Researcher: The target is a YecA family protein.

Target sequence: MSTTQSFNYDRLNELFERYELLSSPAEIHGTLAGLVASGSSIEGEDWLTLMSDLANEGQPFHPELTKTLKNLMQDICAALRDPDLGFQLLLPEDNAPLPERLQALVNWVQSFLVGFGINQQNLANVSSDLREVIDDMVEIAKVDFEVDDGEDAEHAYYEILEYLRVSAIMCFSELGNSQGGDCKTQKTLH

Starting minibinder: MEELYRLFRRLLREGGDADFEEVLEELFEMLRRADPEDARLIASVILFAAFKRFGSPELEREIQKAVRRGNEEGSFSEAVDEIRELIREEARRQ

This is the structural model for those sequences.
């Protein structure tokens, strides 16, 4: 991942709990990734006001949270633009219990779809093929994972994680990179 | 890129070794011809395919290195050959 800062899930969760933020790091990261992927402006503070409404009952974030969210937003943008494919979902570390990781994964995709939907409510700008990928994400968001055995459940977790990662990159490439967002990869100059 | 989305979804729903190889060769052919913007998406699907088949973070990192070299060179012909060999080596280990 090509970022100026690495974010650790547990440390972010501690910060969020300290300032009584209602959302988990997976939910915050998912929502921000959805906003970027669907073409939200990352310059200015409109997205931050929206996050306050979604995650903080309409109240301003503590200044330390605001700084962290701005850094996280910049990290997400840089990662989605990364030609070397550095975008990663923000989830509990691999040594966390599988039920926790699965719940965070579902929370992530649900939150991504919320953020994505803000800019793409009618899907008018979404190709029919991308729409089918989004439908897959919707189905994953509905899954009620039963905690299960061993290797098969671990493999399923990582497979779904990778599918969501590529799906988010596809959403960004078609919409956030191409259609009015200010988080763009540089194209051939004229 | 319509075909890329269909191949991506096909990989999710199917798991046979022959289907994996067929889809992978189509992806390699697409990557070999791709401009940089398309290459990023095609490489993402190749990474998914390799991970789904082998579950190897090390293979993933090596594929990413090959993609980086293709980006730096402005051509993915050598990267495709390198990625194909990486996948064949991983298949022999498993």
């Amino acid at each position: 991942m090509s970022t100026t800062q690495s974010f650790n899930y547990d440390r972010l969760n501690e910060l969020f709990e300290r300032y009584e933020l209602l959302s988990s790091p997976a939910e915050i990261h998912g929502t921000l990734a959805g906003l970027v992927a669907s073409g939200s402006s990352i310059e200015g503070e409109d997205w931050l006001t929206l996050m306050s409404d979604l995650a903080n009952e309409g109240q301003p974030f503590h200044p330390e949270l605001t700084k962290t969210l701005k850094n996280l937003m910049q990290d997400i943008c840089a990662a989605l633009r990364d030609p070397d494919l550095g975008f990663q979902l923000l989830l509990p570390e691999d040594n966390a219990p599988l039920p926790e990781r699965l719940q965070a994964l579902v929370n992530w995709v649900q939150s991504f779809l919320v953020g994505f939907g803000i800019n793409q409510q009618n899907l008018a700008n979404v190709s029919s093929d991308l729409r089918e990928v989004i439908d897959d994400m919707v189905e994953i968001a509905k899954v009620d994972f039963e905690v299960d055995d061993g290797e098969d459940a671990e493999h399923a977790y990582y497979e779904i994680l990778e599918y969501l990662r590529v799906s988010a990159i596809m959403c960004f490439s078609e919409l956030g990179n191409s259609q009015g967002g200010d988080c763009k990869t540089q194209k051939t100059l004229h | 890129m319509e075909e890329l989305y269909r191949l991506f979804r096909r990989l999710l729903r199917e798991g046979g070794d022959a289907d994996f190889e067929e889809v992978l060769e189509e992806l390699f052919e697409m990557l070999r011809r791709a401009d940089p913007e398309d290459a990023r998406l095609i490489a993402s699907v190749i990474l998914f395919a390799a991970f789904k088949r082998f579950g190897s973070p090390e293979l993933e990192r090596e594929i990413q290195k090959a993609v980086r070299r293709g980006n730096e060179e402005g051509s993915f012909s050598e990267a495709v050959d390198e990625i194909r060999e990486l996948i064949r080596e991983e298949a022999r280990r498993q």

All structures and outcomes here are computed predictions, untested by experiment.

True or false: E60Y in the binder would favor binding.

Modeller: False; it is predicted to disfavor binding. E60, on helix 4, forms a salt bridge with target R165 while sitting near the like-charged E162. Tyrosine hydrogen-bonds to both but gives up the charge pairing, and binder F51 and Q64 each lose a contact. Those losses may outweigh the new bonds.

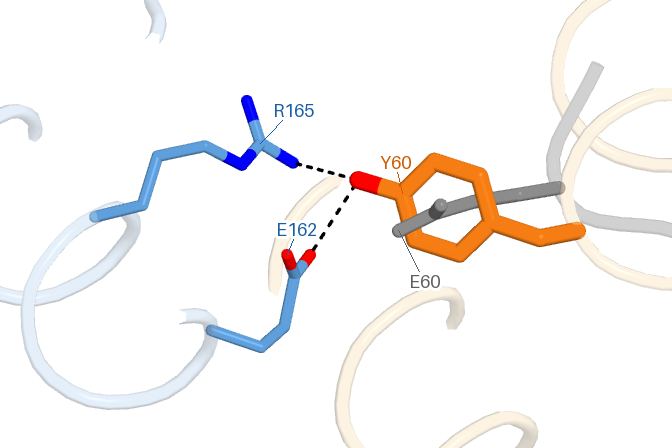
E60Y beside target E162 and R165, with the old side chain gray, the new one orange and target residues blue. Each close-up shows one of several predicted models, with close polar atoms joined by dashes; only those that persist from model to model count as bonds in the text.

Researcher: Could Y5T with R13G give the binder a tighter hold?

Modeller: No, a far looser one is predicted. On helix 1, Y5 lies against target D129, L130 and M170 and hydrogen-bonds to E174; threonine reaches only D129. Glycine removes R13's salt bridge to target D136 and may destabilize the helix. This round cannot separate the two effects.

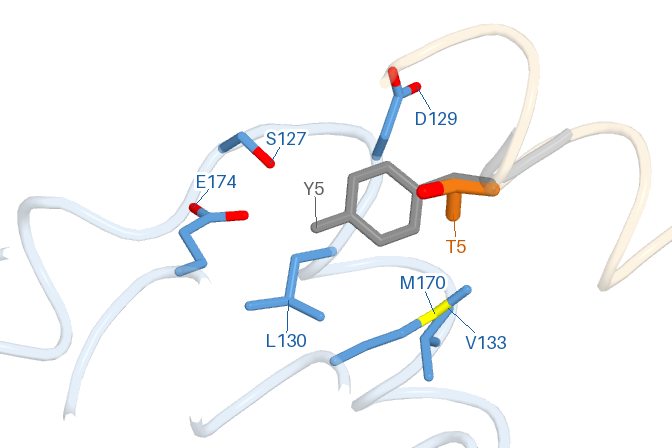
Y5T with target D129, L130, M170 and E174.

Researcher: Should I worry that F48I might wreck binding?

Modeller: Yes, binding is predicted to worsen sharply. F48, on helix 3, rests against target E159, E162 and Y163. With isoleucine, the binder cannot be placed reliably, so there are no new contacts to interpret. A branched side chain may be a poor replacement for the flat ring.

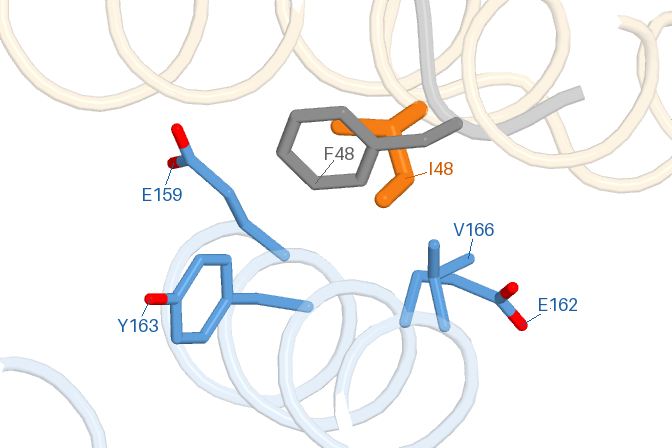
F48I with target E159, E162, Y163 and V166.

Researcher: Does E60I make it bind better?

Modeller: No, predicted binding is far worse. Isoleucine loses the salt bridge to target R165 and finds no lasting contact. Removing the like charge near target E162 apparently does not compensate.

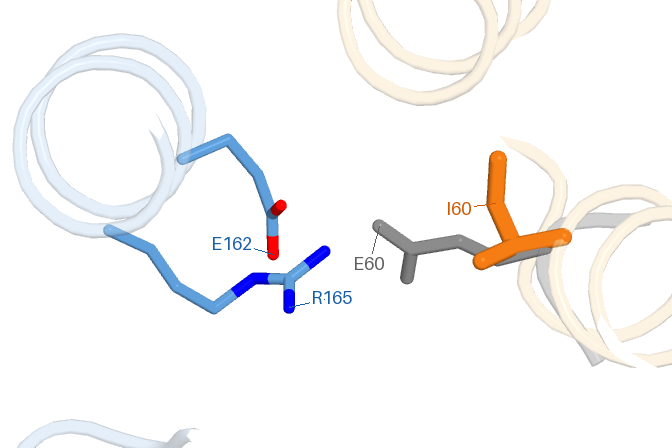
E60I beside target E162 and R165.

Researcher: True or false: R9Y would improve on the parent sequence.

Modeller: False; it is expected to strongly disfavor binding. R9, on helix 1, forms salt bridges with target E132 and D136 and touches V133. Tyrosine contacts all three and hydrogen-bonds to the backbone of E132 and V133. The salt bridges go, as does binder E2's contact with target D129, though these changes need not explain so large a drop.

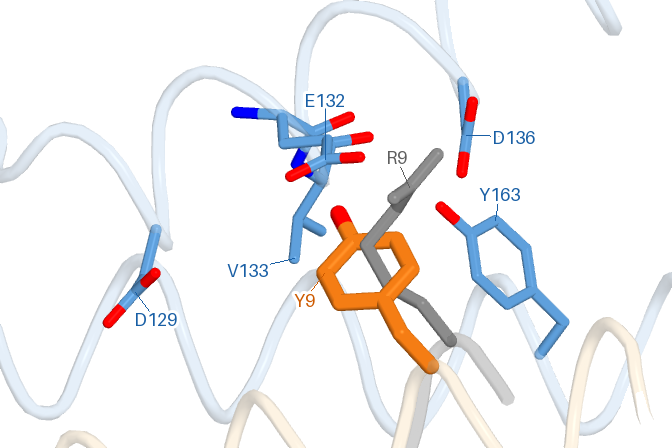
R9Y with target E132, V133 and D136.

Researcher: Could R68Q tighten the hold?

Modeller: No, the modelled hold loosens. At this helix 4 position, glutamine still touches target D84 but cannot form arginine's salt bridge with it. Binder E60 also loses its bridge to target R165, so lost charge pairing is a plausible cause.

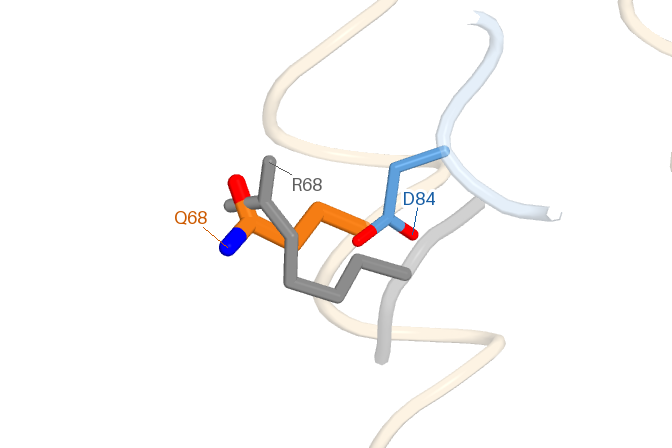
R68Q beside target D84.

Researcher: I'm worried L12F might hurt binding. Should I be?

Modeller: No, it is predicted to enhance it. L12, on helix 1, touches only target Y163, whereas phenylalanine also reaches I140, probably covering that hydrophobic patch more fully. Binder R9 gains a hydrogen bond to target E132's backbone, and R13 a salt bridge to target E139, although Q64 loses a backbone bond. L12F joins the parent sequence.

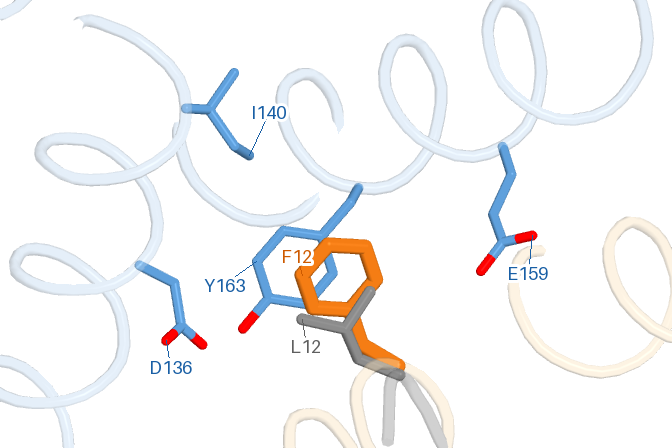
L12F with target I140 and Y163.

Researcher: Does L4H with Y5N improve binding?

Modeller: No, computed binding falls steeply. On helix 1, histidine only grazes target M170, which L4 rests against. Asparagine keeps target D129 but loses L130, M170 and the bond to E174. That resembles Y5T and suggests the tyrosine matters, though neither round changes it alone.

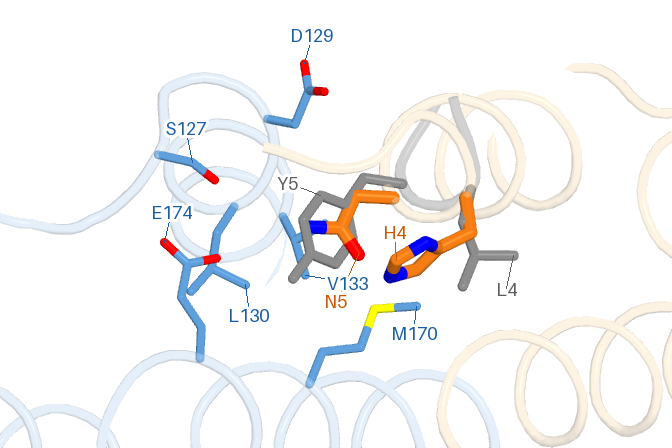
Y5N and L4H with target D129, L130, M170 and E174.

Researcher: True or false: L4Y with F8L would favor binding.

Modeller: False; predicted binding is about the same, so the parent sequence stays. Y4 only brushes target M170. Further along helix 1, leucine keeps F8's contacts with target Y163, V166 and M170 but loses V133 and S167. The remaining hydrophobic contact may suffice in this pairing.

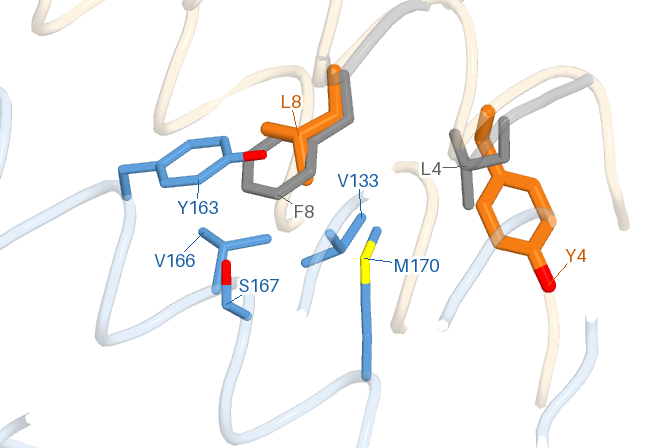
F8L and L4Y with target V133, Y163, V166 and M170.

Researcher: Could Y5H give a firmer grip?

Modeller: No, a weaker one is predicted. Histidine retains the contacts with target D129, L130 and M170 but lacks the hydrogen bond to E174. This suggests that tyrosine's hydroxyl and longer reach contribute beyond ring packing.

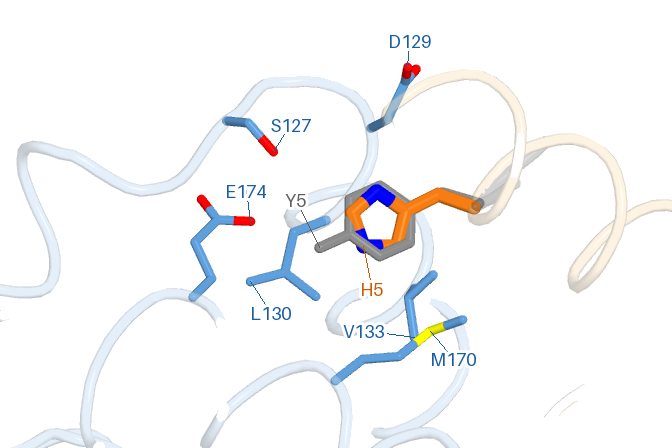
Y5H with target D129, L130, M170 and E174.

Researcher: Is there reason to fear that R9E spoils binding?

Modeller: No, it leaves predicted binding about level, and is not kept. Glutamate loses the salt bridges to target E132 and D136 and sits near D136's like charge. However, it still touches V133 and hydrogen-bonds to Y163, while binder R13 trades target E139 for E132. These shifts may compensate, so lost positive charge alone cannot explain R9Y.

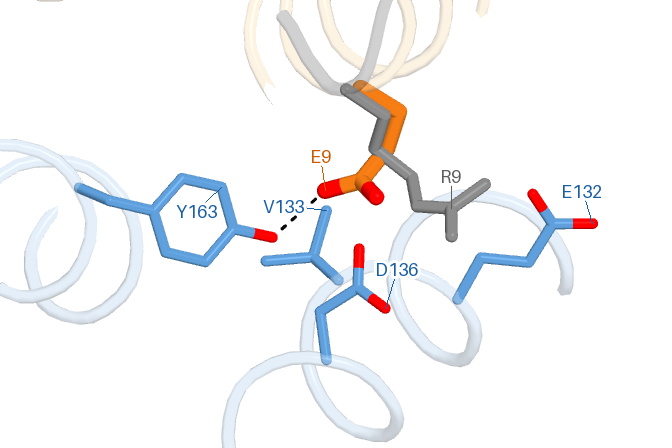
R9E with target E132, V133, D136 and Y163.

Researcher: Do F12W and R40Y together make it bind better?

Modeller: No, modelled binding stays about the same, and neither is carried forward. Tryptophan adds target I160 to I140 and Y163. On helix 3, Y40 keeps R40's hydrogen bond to target L80's backbone, loses the one to D82, and lies against D82, P83, L85 and I169. Binder R13 and F48 each lose a contact, perhaps offsetting the extra packing.

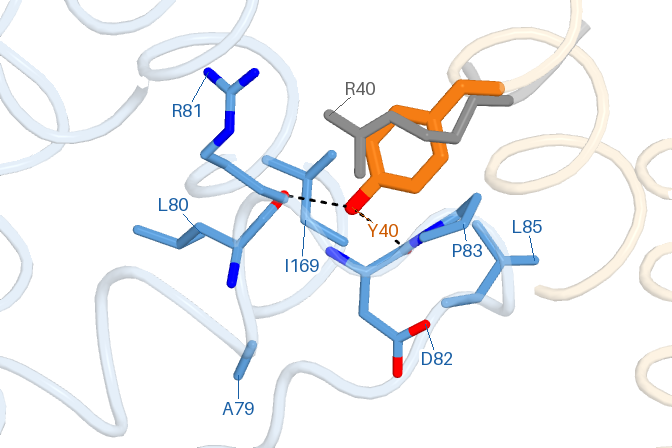
R40Y with target L80, D82, P83, L85 and I169.

Researcher: True or false: F48L would strengthen binding.

Modeller: False; a large loss is predicted. Leucine still meets target E162 and Y163 but misses E159, and binder R6 loses its salt bridge to target D129. Together with F48I, this suggests the site needs the ring's breadth as well as its hydrophobicity.

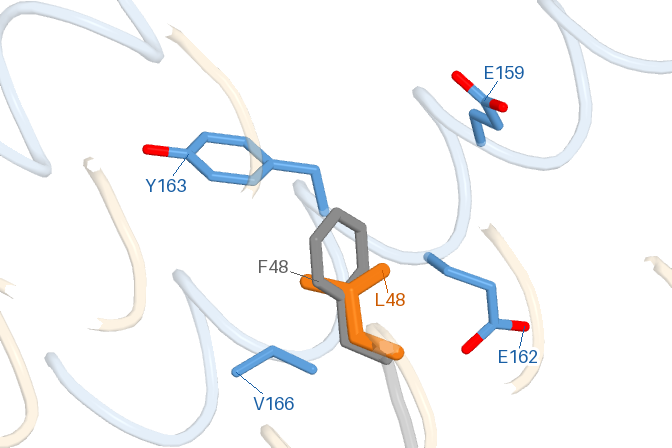
F48L with target E159, E162 and Y163.

Researcher: Could R40Y with E60I hold the target more tightly?

Modeller: No, the predicted hold is looser. Y40 again trades the backbone bond to target D82 for contact with L85 and I169, while I60 has no stable partner. Its earlier result makes E60I the likelier cause. But E60 shows no salt bridge to target R165 in this parent sequence, so the contacts leave the cost unexplained.

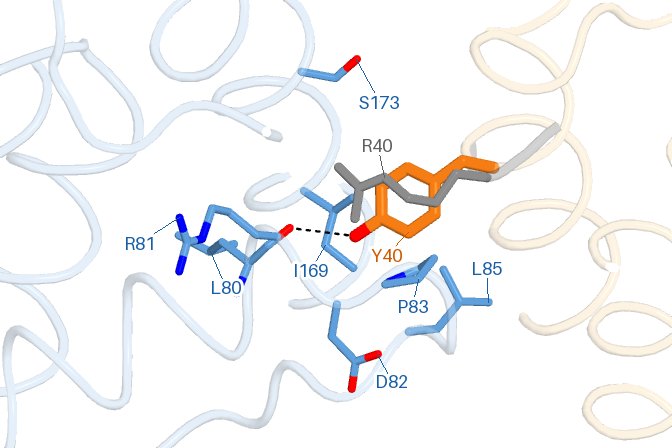
R40Y with target L80, P83, L85 and I169.

Researcher: Should I worry about S44N with L47M?

Modeller: No, the pair is expected to enhance binding. Both sit on helix 3. Asparagine keeps serine's contact with target V166 and adds a hydrogen bond to R165, while methionine rests on target L85 as leucine does. The longer polar side chain at 44 may help, but neither substitution is tested alone. Both enter the parent sequence.

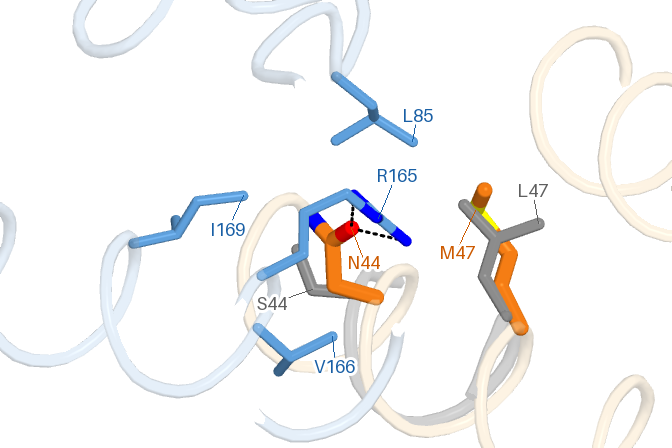
S44N and L47M with target L85, R165 and V166.

Researcher: Does F8H with R40K raise affinity?

Modeller: No, predicted affinity stays similar, so neither is kept. Histidine preserves F8's packing against target V133, Y163, V166 and M170 and hydrogen-bonds to S167. Lysine still touches target L85 and bonds to L80's backbone, but loses arginine's bonds to A79 and D82. The effects may be small or may cancel.

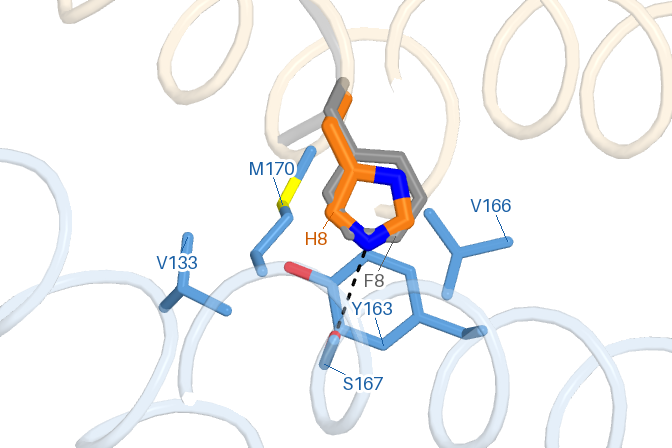
F8H with target V133, Y163, V166, S167 and M170.

Researcher: Which design is best overall?

Modeller: The one carrying L12F, S44N and L47M. It is predicted to bind far better than the start, with a confidently modelled interface.

Final sequence: MEELYRLFRRLFREGGDADFEEVLEELFEMLRRADPEDARLIANVIMFAAFKRFGSPELEREIQKAVRRGNEEGSFSEAVDEIRELIREEARRQ

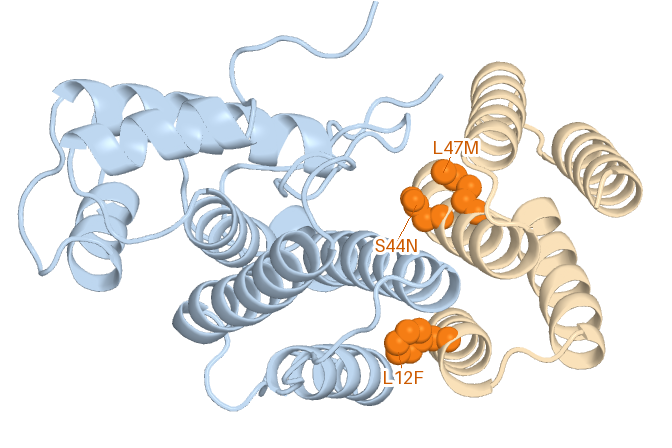
The final complex, with the target pale blue, the binder pale orange and the side chains changed by L12F, S44N and L47M as orange spheres.

Researcher: What does this target want from a binder?

Modeller: The predictions favor aromatic side chains at three binder positions: tyrosine at 5, covering target L130 and M170 while bonding to E174; phenylalanine at 12, spanning target I140 and Y163; and phenylalanine at 48, against target E159, E162 and Y163. Around these, they favor binder N44 with M47, facing target R165 and L85, along with arginine at 68 opposite target D84 and glutamate at 60.

Other binder positions appear more flexible. Within the pairs tried, 8 accepts leucine or histidine, 12 accepts tryptophan, and 40 accepts lysine or tyrosine, both still bonding to target L80's backbone. Position 9 tolerates glutamate.

The predictions argue against smaller side chains at 5, leucine or isoleucine at 48, glutamine at 68, tyrosine or isoleucine at 60, and tyrosine at 9. As the tyrosines at 9 and 60 show, a side chain can make new contacts and still lower predicted binding.